# Shaping a nanobody against a sea cucumber lectin domain

A phenylalanine sits in a loop of our target, offering an aromatic ring close to a helix lined with acidic side chains. The target is a C-type lectin domain-containing protein from Aspidochirotida, and the binder is a 115-residue nanobody. Every structure and every change in binding here comes from computation, not measurement.

Target sequence: MYDRLTAEPADVATMRDTCEDVGPIKFGDSGAFIGLAYLADIQSMEENDFVSEMVAGGSRAWIGAEKDVSSFYWIRDSESDKVEVSFTNWKFNEPNDKDGSEDCVEINRGPPGKWNDLLCSRKLPGVCKYNITAYTASRKD

Starting nanobody: EVQLVESGGGLVQTGDSLRLSCAASGSSISKKVVAWFRQAPGKQRELVARVSKRDNTKYADFAKVRFTISRDTAKQTVYLQMSSLRPEDTAVYYCAVLTLNPPYWGQGTQVTVSS

A model of the two together, with the target as the first chain:
Amino acid sequence: MYDRLTAEPADVATMRDTCEDVGPIKFGDSGAFIGLAYLADIQSMEENDFVSEMVAGGSRAWIGAEKDVSSFYWIRDSESDKVEVSFTNWKFNEPNDKDGSEDCVEINRGPPGKWNDLLCSRKLPGVCKYNITAYTASRKD
Amino acid sequence: EVQLVESGGGLVQTGDSLRLSCAASGSSISKKVVAWFRQAPGKQRELVARVSKRDNTKYADFAKVRFTISRDTAKQTVYLQMSSLRPEDTAVYYCAVLTLNPPYWGQGTQVTVSS
Repeated sequence: MYDRLTAEPADVATMRDTCEDVGPIKFGDSGAFIGLAYLADIQSMEENDFVSEMVAGGSRAWIGAEKDVSSFYWIRDSESDKVEVSFTNWKFNEPNDKDGSEDCVEINRGPPGKWNDLLCSRKLPGVCKYNITAYTASRKD
Repeated sequence: EVQLVESGGGLVQTGDSLRLSCAASGSSISKKVVAWFRQAPGKQRELVARVSKRDNTKYADFAKVRFTISRDTAKQTVYLQMSSLRPEDTAVYYCAVLTLNPPYWGQGTQVTVSS
């Protein structure tokens, strides 16, 4: 399993850097390198359960969605590469944007697997993920 | 898209120092993760050192004392200063830019350390 929960809680900006510091890893026995890790996106309930249970172990953790204007986006590498969030698993009555500045997203606050918007300055561990979909197994690009 | 050209390799003796350079073009390496890897004959390519987007450095265990990675953003160049070289450092050394996609690689520069 390549996905990791970070050891030290930090704000979201720091956490994005922390994920990148784990560096690239080799994928399988092919010798091809996967790119850098990034703060996780979640595309399905199956992936949500995996992140919540297997990676985060039920702990509160940052995931890689951030609010821009009125929509949430996955930011993996840079803001120019952001993708609008489609799958969601919000906690009841979320997102509520308490105090008008809760632009970041955590998983596992209260009910397992449920999402909550939160101030990006709060300190939580983060889930770091590799871009396996963009990696083409056995390719050397 | 970035292109990387390594230079500075060669044949040296045990105990010598050598400075590798990696010239970047096509796009800036400022605020990008840059690295040196090496590959000895019959072995897998391995990380030597990298510089994070915030200029933090990380080294493989074999490199921590003897090698220094640095970035000069004005010259768009990444350096690897190697000292106290040993025959087991013999390898092709590759410069890389690391992204969330597979890395961009240079063509490599040969370093050969004789006894």

Numbering runs sequentially along each chain, not by an antibody scheme. Mutations are always in the binder, and each mutant is built on the running best and compared with it.

## 1. Arg50Val

Arg50, in CDR2, forms a salt bridge with the target's Asp21. What happens if a small hydrophobic residue takes over?

Computed binding goes down, so the starting design stays. The nanobody adopts a different pose, with Val50 against the target's Val22. That nonpolar contact apparently cannot replace the charge pair.

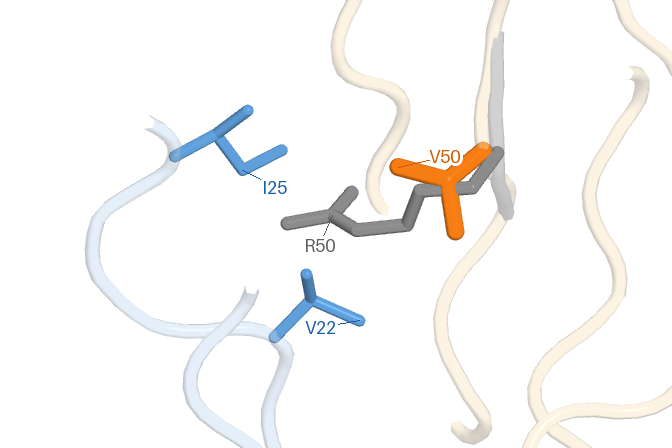
Arg50Val near the target's Val22 and Ile25, with the old binder laid onto the new pose, the old side chain gray, the new one orange and target residues blue. Only one of the repeated predictions is pictured each time, with dashes for its possible hydrogen bonds; a bond that most other predictions lack is treated as absent in the text.

## 2. Arg54Tyr + Thr99Val + Pro102Thr

Arg54 pairs with the target's Asp17, Thr99 hydrogen-bonds backbone to backbone with its Leu36, and Pro102 grazes its Phe33, Gly35 and Tyr135. How does changing all three play out?

It is predicted to be very damaging. No reliable pose emerges, so the loss cannot be traced to one mutation.

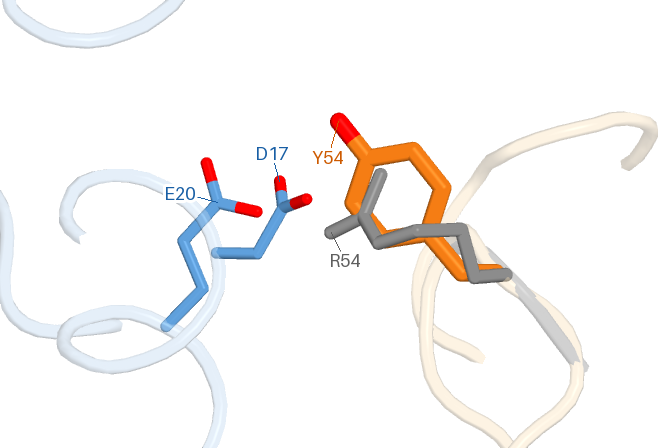
Arg54Tyr near the target's Asp17 and Glu20, with the mutant laid onto the earlier pose.

## 3. Leu100Lys

In CDR3, Leu100 rests against the target's Tyr38, Arg76 and Asp77. What does a positive charge do here?

It is expected to enhance affinity, and this mutant becomes the running best. Lys100 keeps those contacts and adds a salt bridge to the target's Asp81, which seems to outweigh the nearby like charge of Arg76.

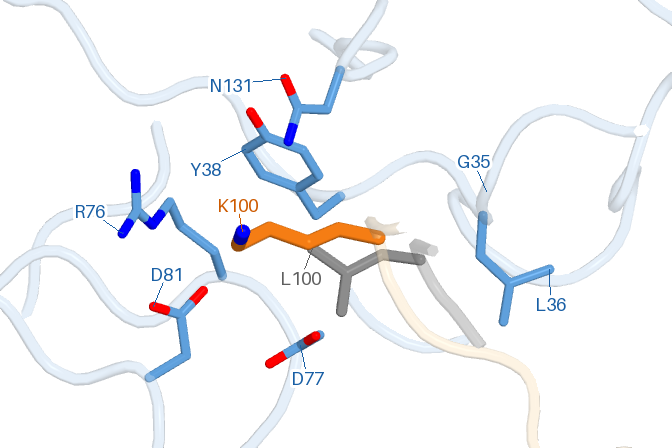
Leu100Lys with the target's Tyr38, Arg76, Asp77 and Asp81.

## 4. Pro103Val

Pro103 lies against the target's Phe33. Can valine do the same job?

Computed binding falls sharply, and the mutant is dropped. With no trustworthy pose to inspect, we can only infer that proline's ring shapes CDR3 or fits the aromatic surface.

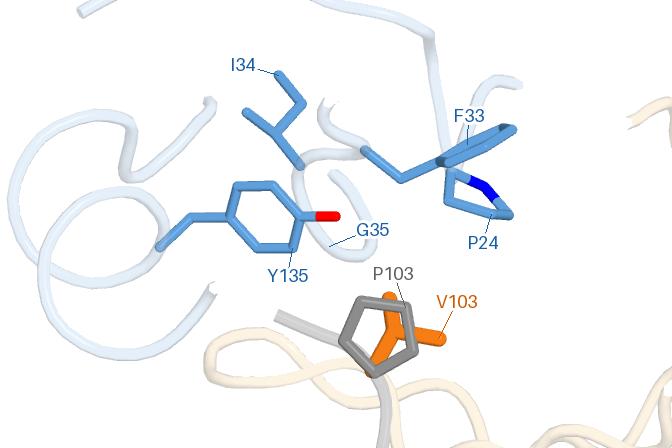
Pro103Val near the target's Pro24, Phe33 and Tyr135.

## 5. Val33Phe + Lys100Leu + Asn101Asp

Val33, in CDR1, touches the target's Leu36, Lys100 pairs with its Asp81, and Asn101 hydrogen-bonds to its Asn131. Which way does this combination move binding?

It is expected to reduce affinity greatly, and the Lys100 design stands. The pose shifts, the binder's new phenylalanine packs only on Leu36, the Asp81 bridge disappears, and Asp101 hardly reaches Asn131. These losses may all contribute.

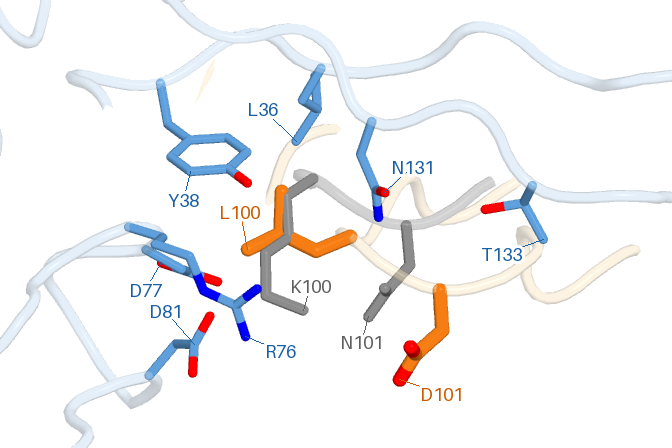
Lys100Leu + Asn101Asp with the target's Tyr38, Asp81 and Asn131.

## 6. Lys53Tyr

Lys53 makes a salt bridge with the target's Glu20 and a hydrogen bond to the backbone of its Asp77. How does an aromatic ring compare?

The swap is predicted to diminish binding severely and is set aside. Tyr53 packs against the target's Glu20, Asp77 and Ser78 but makes neither polar link, suggesting that bulk is a poor substitute in this acidic spot.

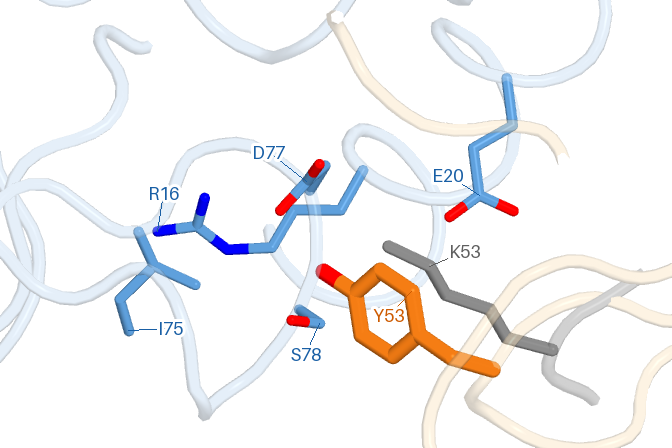
Lys53Tyr with the target's Glu20, Asp77 and Ser78.

## 7. Val33Tyr + Lys100Leu + Asn101Tyr

Val33 again starts on the target's Leu36, Lys100 on its Asp81 and Asn101 on its Asn131. What follows when tyrosines accompany the leucine?

This set is predicted to boost binding and is carried forward as the running best. In a shifted pose, Tyr33 spans the target's Glu20, Pro24 and Leu36 and hydrogen-bonds to its Asp21. Leu100 packs on the target's Leu36, Tyr38, Arg76 and Asp77, while Tyr101 only brushes the target. The binder's Ser52 also gains a hydrogen bond to the target's Asp17. Tyr33 is a plausible contributor, but no mutant isolates it.

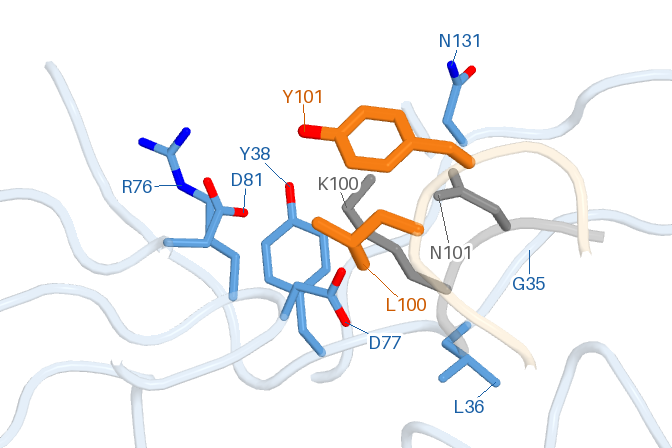
Lys100Leu + Asn101Tyr with the target's Leu36, Tyr38, Arg76 and Asp77.

## 8. Ser52Tyr + Arg54Tyr + Leu98Phe

Ser52 hydrogen-bonds to the target's Asp17, Arg54 now pairs with its Asp17 and Glu20, and Leu98 packs on its Pro24, Phe33 and Leu36. What do three aromatic rings bring?

Computed binding goes down, leaving the running best unchanged. Tyr52 hydrogen-bonds to Glu20 and Phe98 keeps leucine's partners, but Tyr54 scarcely meets Asp17. Losing arginine's salt bridges may matter, as may the shifted pose, which separates the binder's Tyr33 from the target's Asp21.

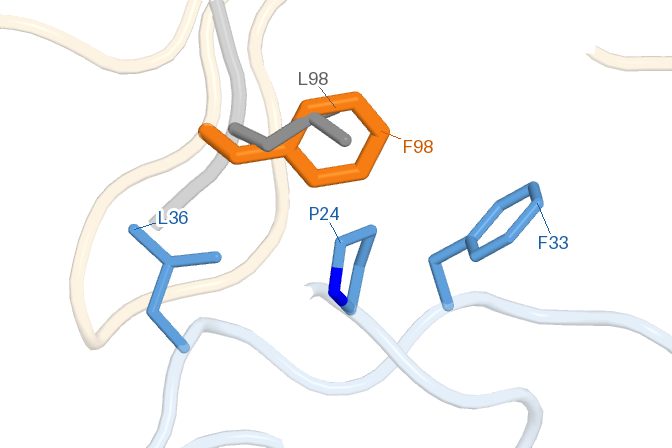
Leu98Phe with the target's Pro24, Phe33 and Leu36, the old binder laid onto the new pose.

## 9. Tyr33Phe + Arg50Thr + Leu98Met

Tyr33 and Arg50 both engage the target's Asp21, while Leu98 covers its hydrophobic patch. How does the interface respond to these three substitutions?

They are expected to reduce affinity and are not kept. The pose moves, Thr50 finds no lasting partner, and Met98 loses the target's Phe33. The binder's new phenylalanine still packs but has no hydroxyl for Asp21, so weaker attachment to that aspartate is a likely factor.

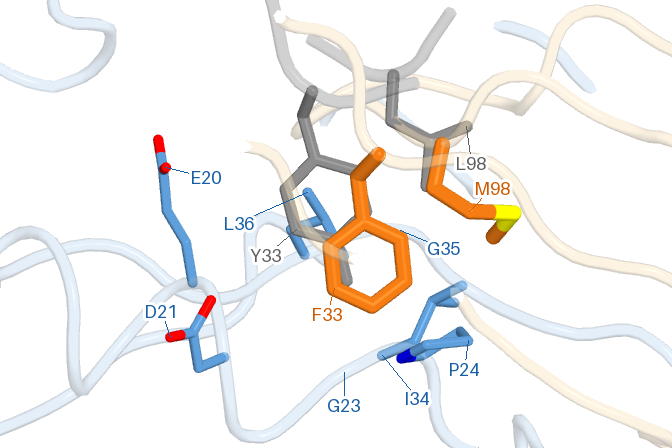
Tyr33Phe + Leu98Met with the target's Asp21, Pro24 and Leu36.

## 10. Lys58Leu

Lys58 also forms a salt bridge with the target's Asp21. How much rides on it?

The mutation is predicted to be tolerated, with no clear gain, so the running best stays. Leu58 just skims the target's Asp21 and Ile25. Perhaps the binder's Arg50 and Tyr33 already satisfy the aspartate.

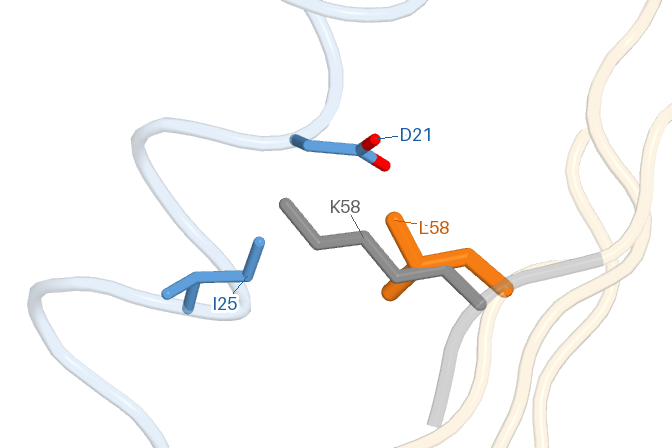
Lys58Leu with the target's Asp21 and Ile25.

## 11. Tyr33Val + Ser52Arg + Pro103Leu

Tyr33 reaches from the target's Asp21 to its Leu36, Ser52 bonds to its Asp17, and Pro103 sits on its Phe33. What should we expect from this trio?

Computed binding plunges, and no dependable pose is found. The result echoes Pro103Val, although the other mutations could share the blame.

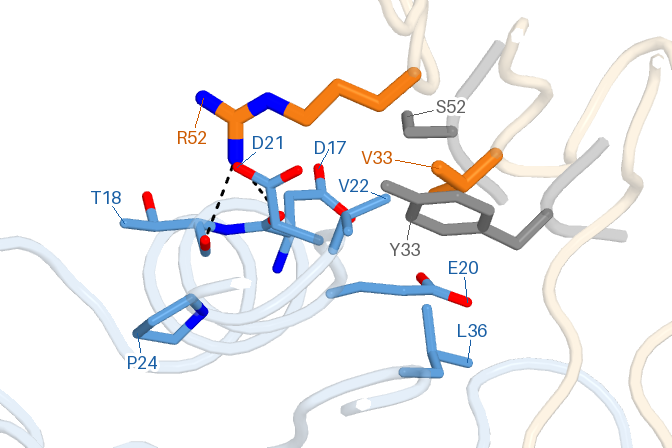
Tyr33Val + Ser52Arg near the target's Asp17, Asp21 and Leu36.

## 12. Arg50His + Leu98Phe + Pro102Ala

Arg50 pairs with the target's Asp21, Leu98 lies on its hydrophobic patch, and Pro102 contacts its Tyr135. Where do these replacements lead?

They are predicted to be highly damaging and are discarded. Phe98 keeps the same neighbors, but in the shifted pose His50 hardly reaches Asp21 and Ala102 has no stable contact. Histidine, shorter and mostly neutral, probably makes a poor stand-in for arginine.

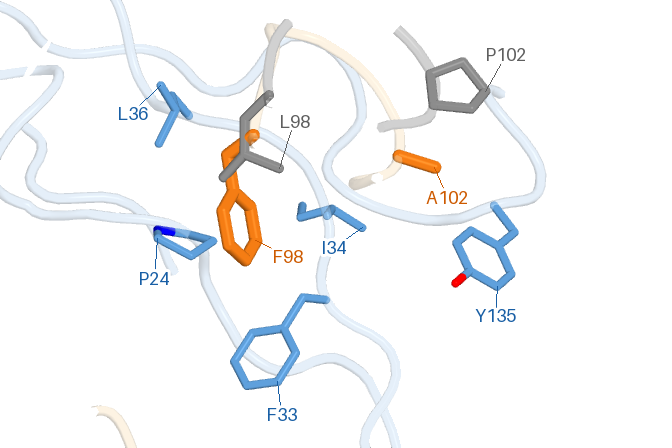
Leu98Phe + Pro102Ala with the target's Pro24, Phe33, Leu36 and Tyr135.

## 13. Lys53Asn

Lys53 now forms salt bridges with the target's Glu20 and Asp77, and bonds to the latter's backbone. What about a neutral, polar side chain?

It is expected to reduce affinity, so lysine stays. Asn53 hydrogen-bonds to Glu20 and the Asp77 backbone but cannot form salt bridges, which points to the value of the charge itself.

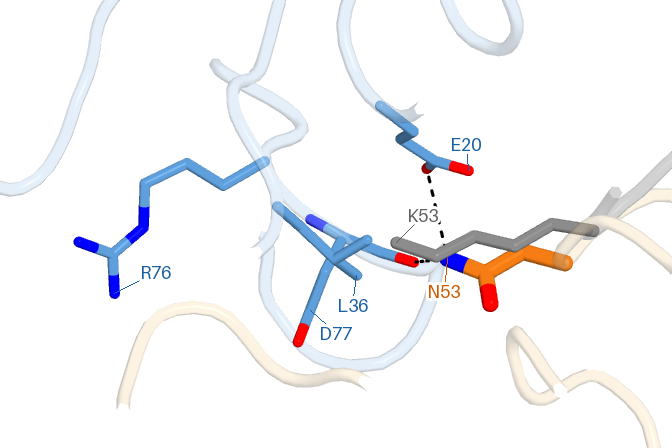
Lys53Asn with the target's Glu20 and Asp77.

## 14. Leu98Ile + Thr99Ile + Pro102Ile

Leu98 packs around the target's Leu36, Thr99 bonds to that residue's backbone, and Pro102 touches the target's Tyr135. How does CDR3 fare with isoleucines?

Computed binding drops steeply, and the running best holds. The pose shifts, Ile98 only grazes Leu36, and neither Ile99 nor Ile102 keeps a steady contact. The combined changes may distort the loop enough to break its backbone pairing.

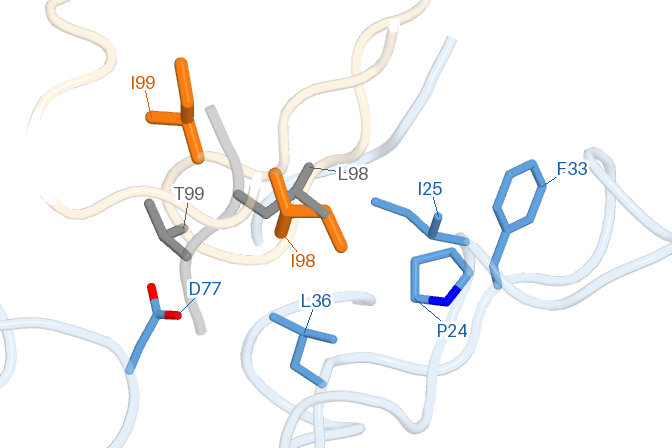
Leu98Ile + Thr99Ile with the target's Pro24, Phe33 and Leu36.

## 15. Tyr101Phe

Tyr101 makes only glancing contact with the target's Phe33. Does its hydroxyl matter?

Computed binding is essentially unchanged, and tyrosine is retained. Phe101 lightly touches the target's Gly35 and Ala134, consistent with a peripheral position where the hydroxyl does little.

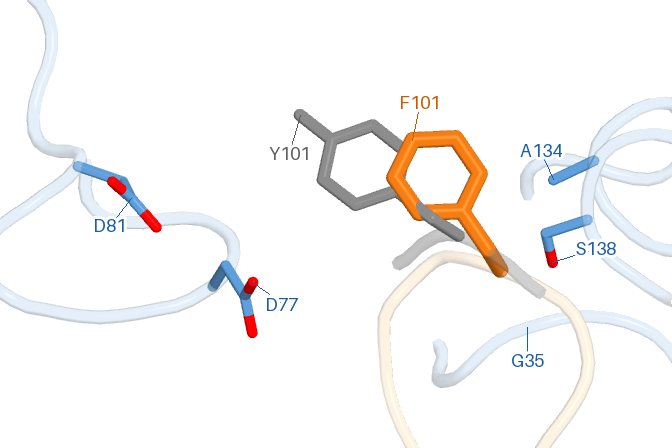
Tyr101Phe with the target's Gly35 and Ala134.

## 16. Tyr33Trp + Thr99Ser + Leu100Ala

Tyr33 bonds to the target's Asp21, Thr99 pairs with its Leu36 backbone, and Leu100 packs among its Leu36, Tyr38, Arg76 and Asp77. What comes of enlarging one and trimming the others?

This is predicted to diminish binding greatly and is not adopted. The pose shifts, and Trp33 hydrogen-bonds to the target's Glu20 instead. Ser99 preserves the backbone link, but Ala100 reaches only Tyr38. Lost packing and the larger ring are both possible causes.

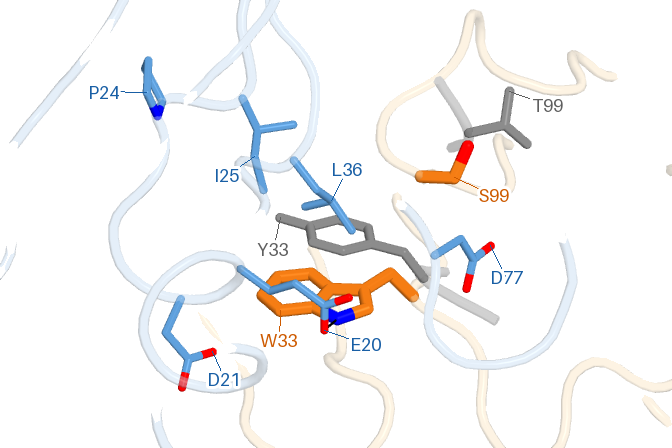
Tyr33Trp + Thr99Ser with the target's Glu20, Asp21 and Leu36.

## 17. Arg54Leu

Arg54 lies along the target's Ala13 and Arg16 and pairs with its Asp17 and Glu20. What does leucine offer here?

A large fall in computed binding rules it out. Leu54 merely packs on Asp17, suggesting that this helix rewards arginine's reach and charge.

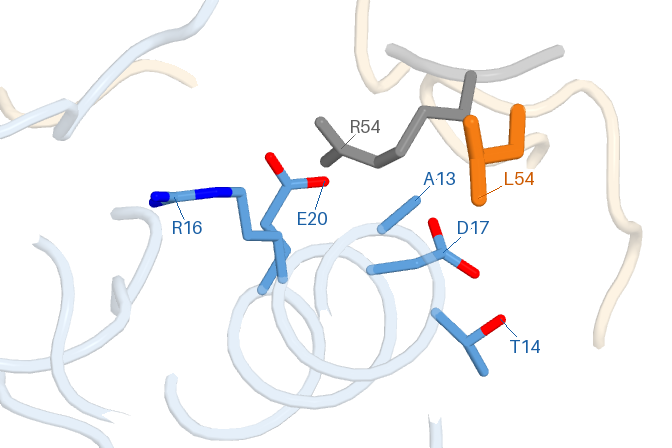
Arg54Leu with the target's Ala13, Arg16, Asp17 and Glu20.

## 18. Lys53Pro

Lys53 links the target's Glu20 and Asp77. What happens with a rigid proline in this CDR2 position?

Proline is expected to reduce affinity sharply and is not kept. The pose shifts, and Pro53 packs on the target's Glu20 and Ser78 without polar bonds. Among the replacements here, only asparagine keeps hydrogen bonds, which may explain its milder predicted loss.

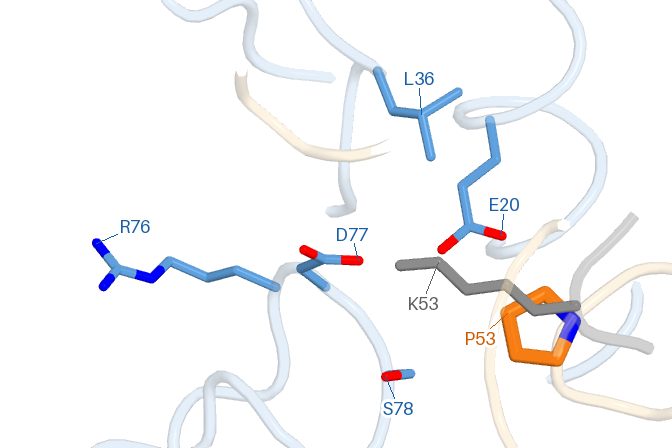
Lys53Pro with the target's Glu20, Asp77 and Ser78.

## What this target wants

The overall best is mutant 7, predicted to bind far better than the start, with a confidently modelled interface. Because position 100 returns to leucine, its net changes are Val33Tyr + Asn101Tyr.

Final nanobody: EVQLVESGGGLVQTGDSLRLSCAASGSSISKKYVAWFRQAPGKQRELVARVSKRDNTKYADFAKVRFTISRDTAKQTVYLQMSSLRPEDTAVYYCAVLTLYPPYWGQGTQVTVSS

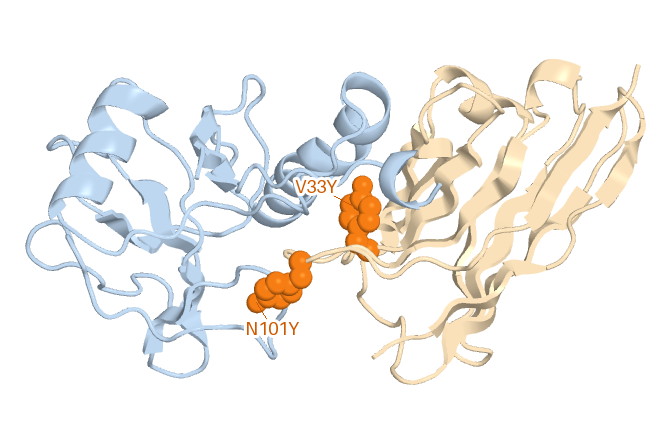
The whole final complex, with the target pale blue, the binder pale orange and side chains that differ from the start as orange spheres.

The predictions favor long, positive side chains in CDR2: Arg50 for the target's Asp21, Lys53 for its Glu20 and Asp77, and Arg54 for its Asp17 and Glu20. They also favor designs with tyrosine at binder position 33, where the ring packs on the target's Pro24 and Leu36 and the hydroxyl reaches its Asp21, though that mutation is never tested alone.

In CDR3, the favored arrangement has Leu98 on the hydrophobic patch, the Thr99 backbone paired with the target's Leu36, a substantial leucine or lysine at 100, and Pro103 on the target's Phe33. There appears to be more freedom at the binder's Lys58 and in the hydroxyl of Tyr101. The predictions argue against removing the charges at 50, 53 or 54, replacing Pro103, or remodelling several CDR3 contacts at once.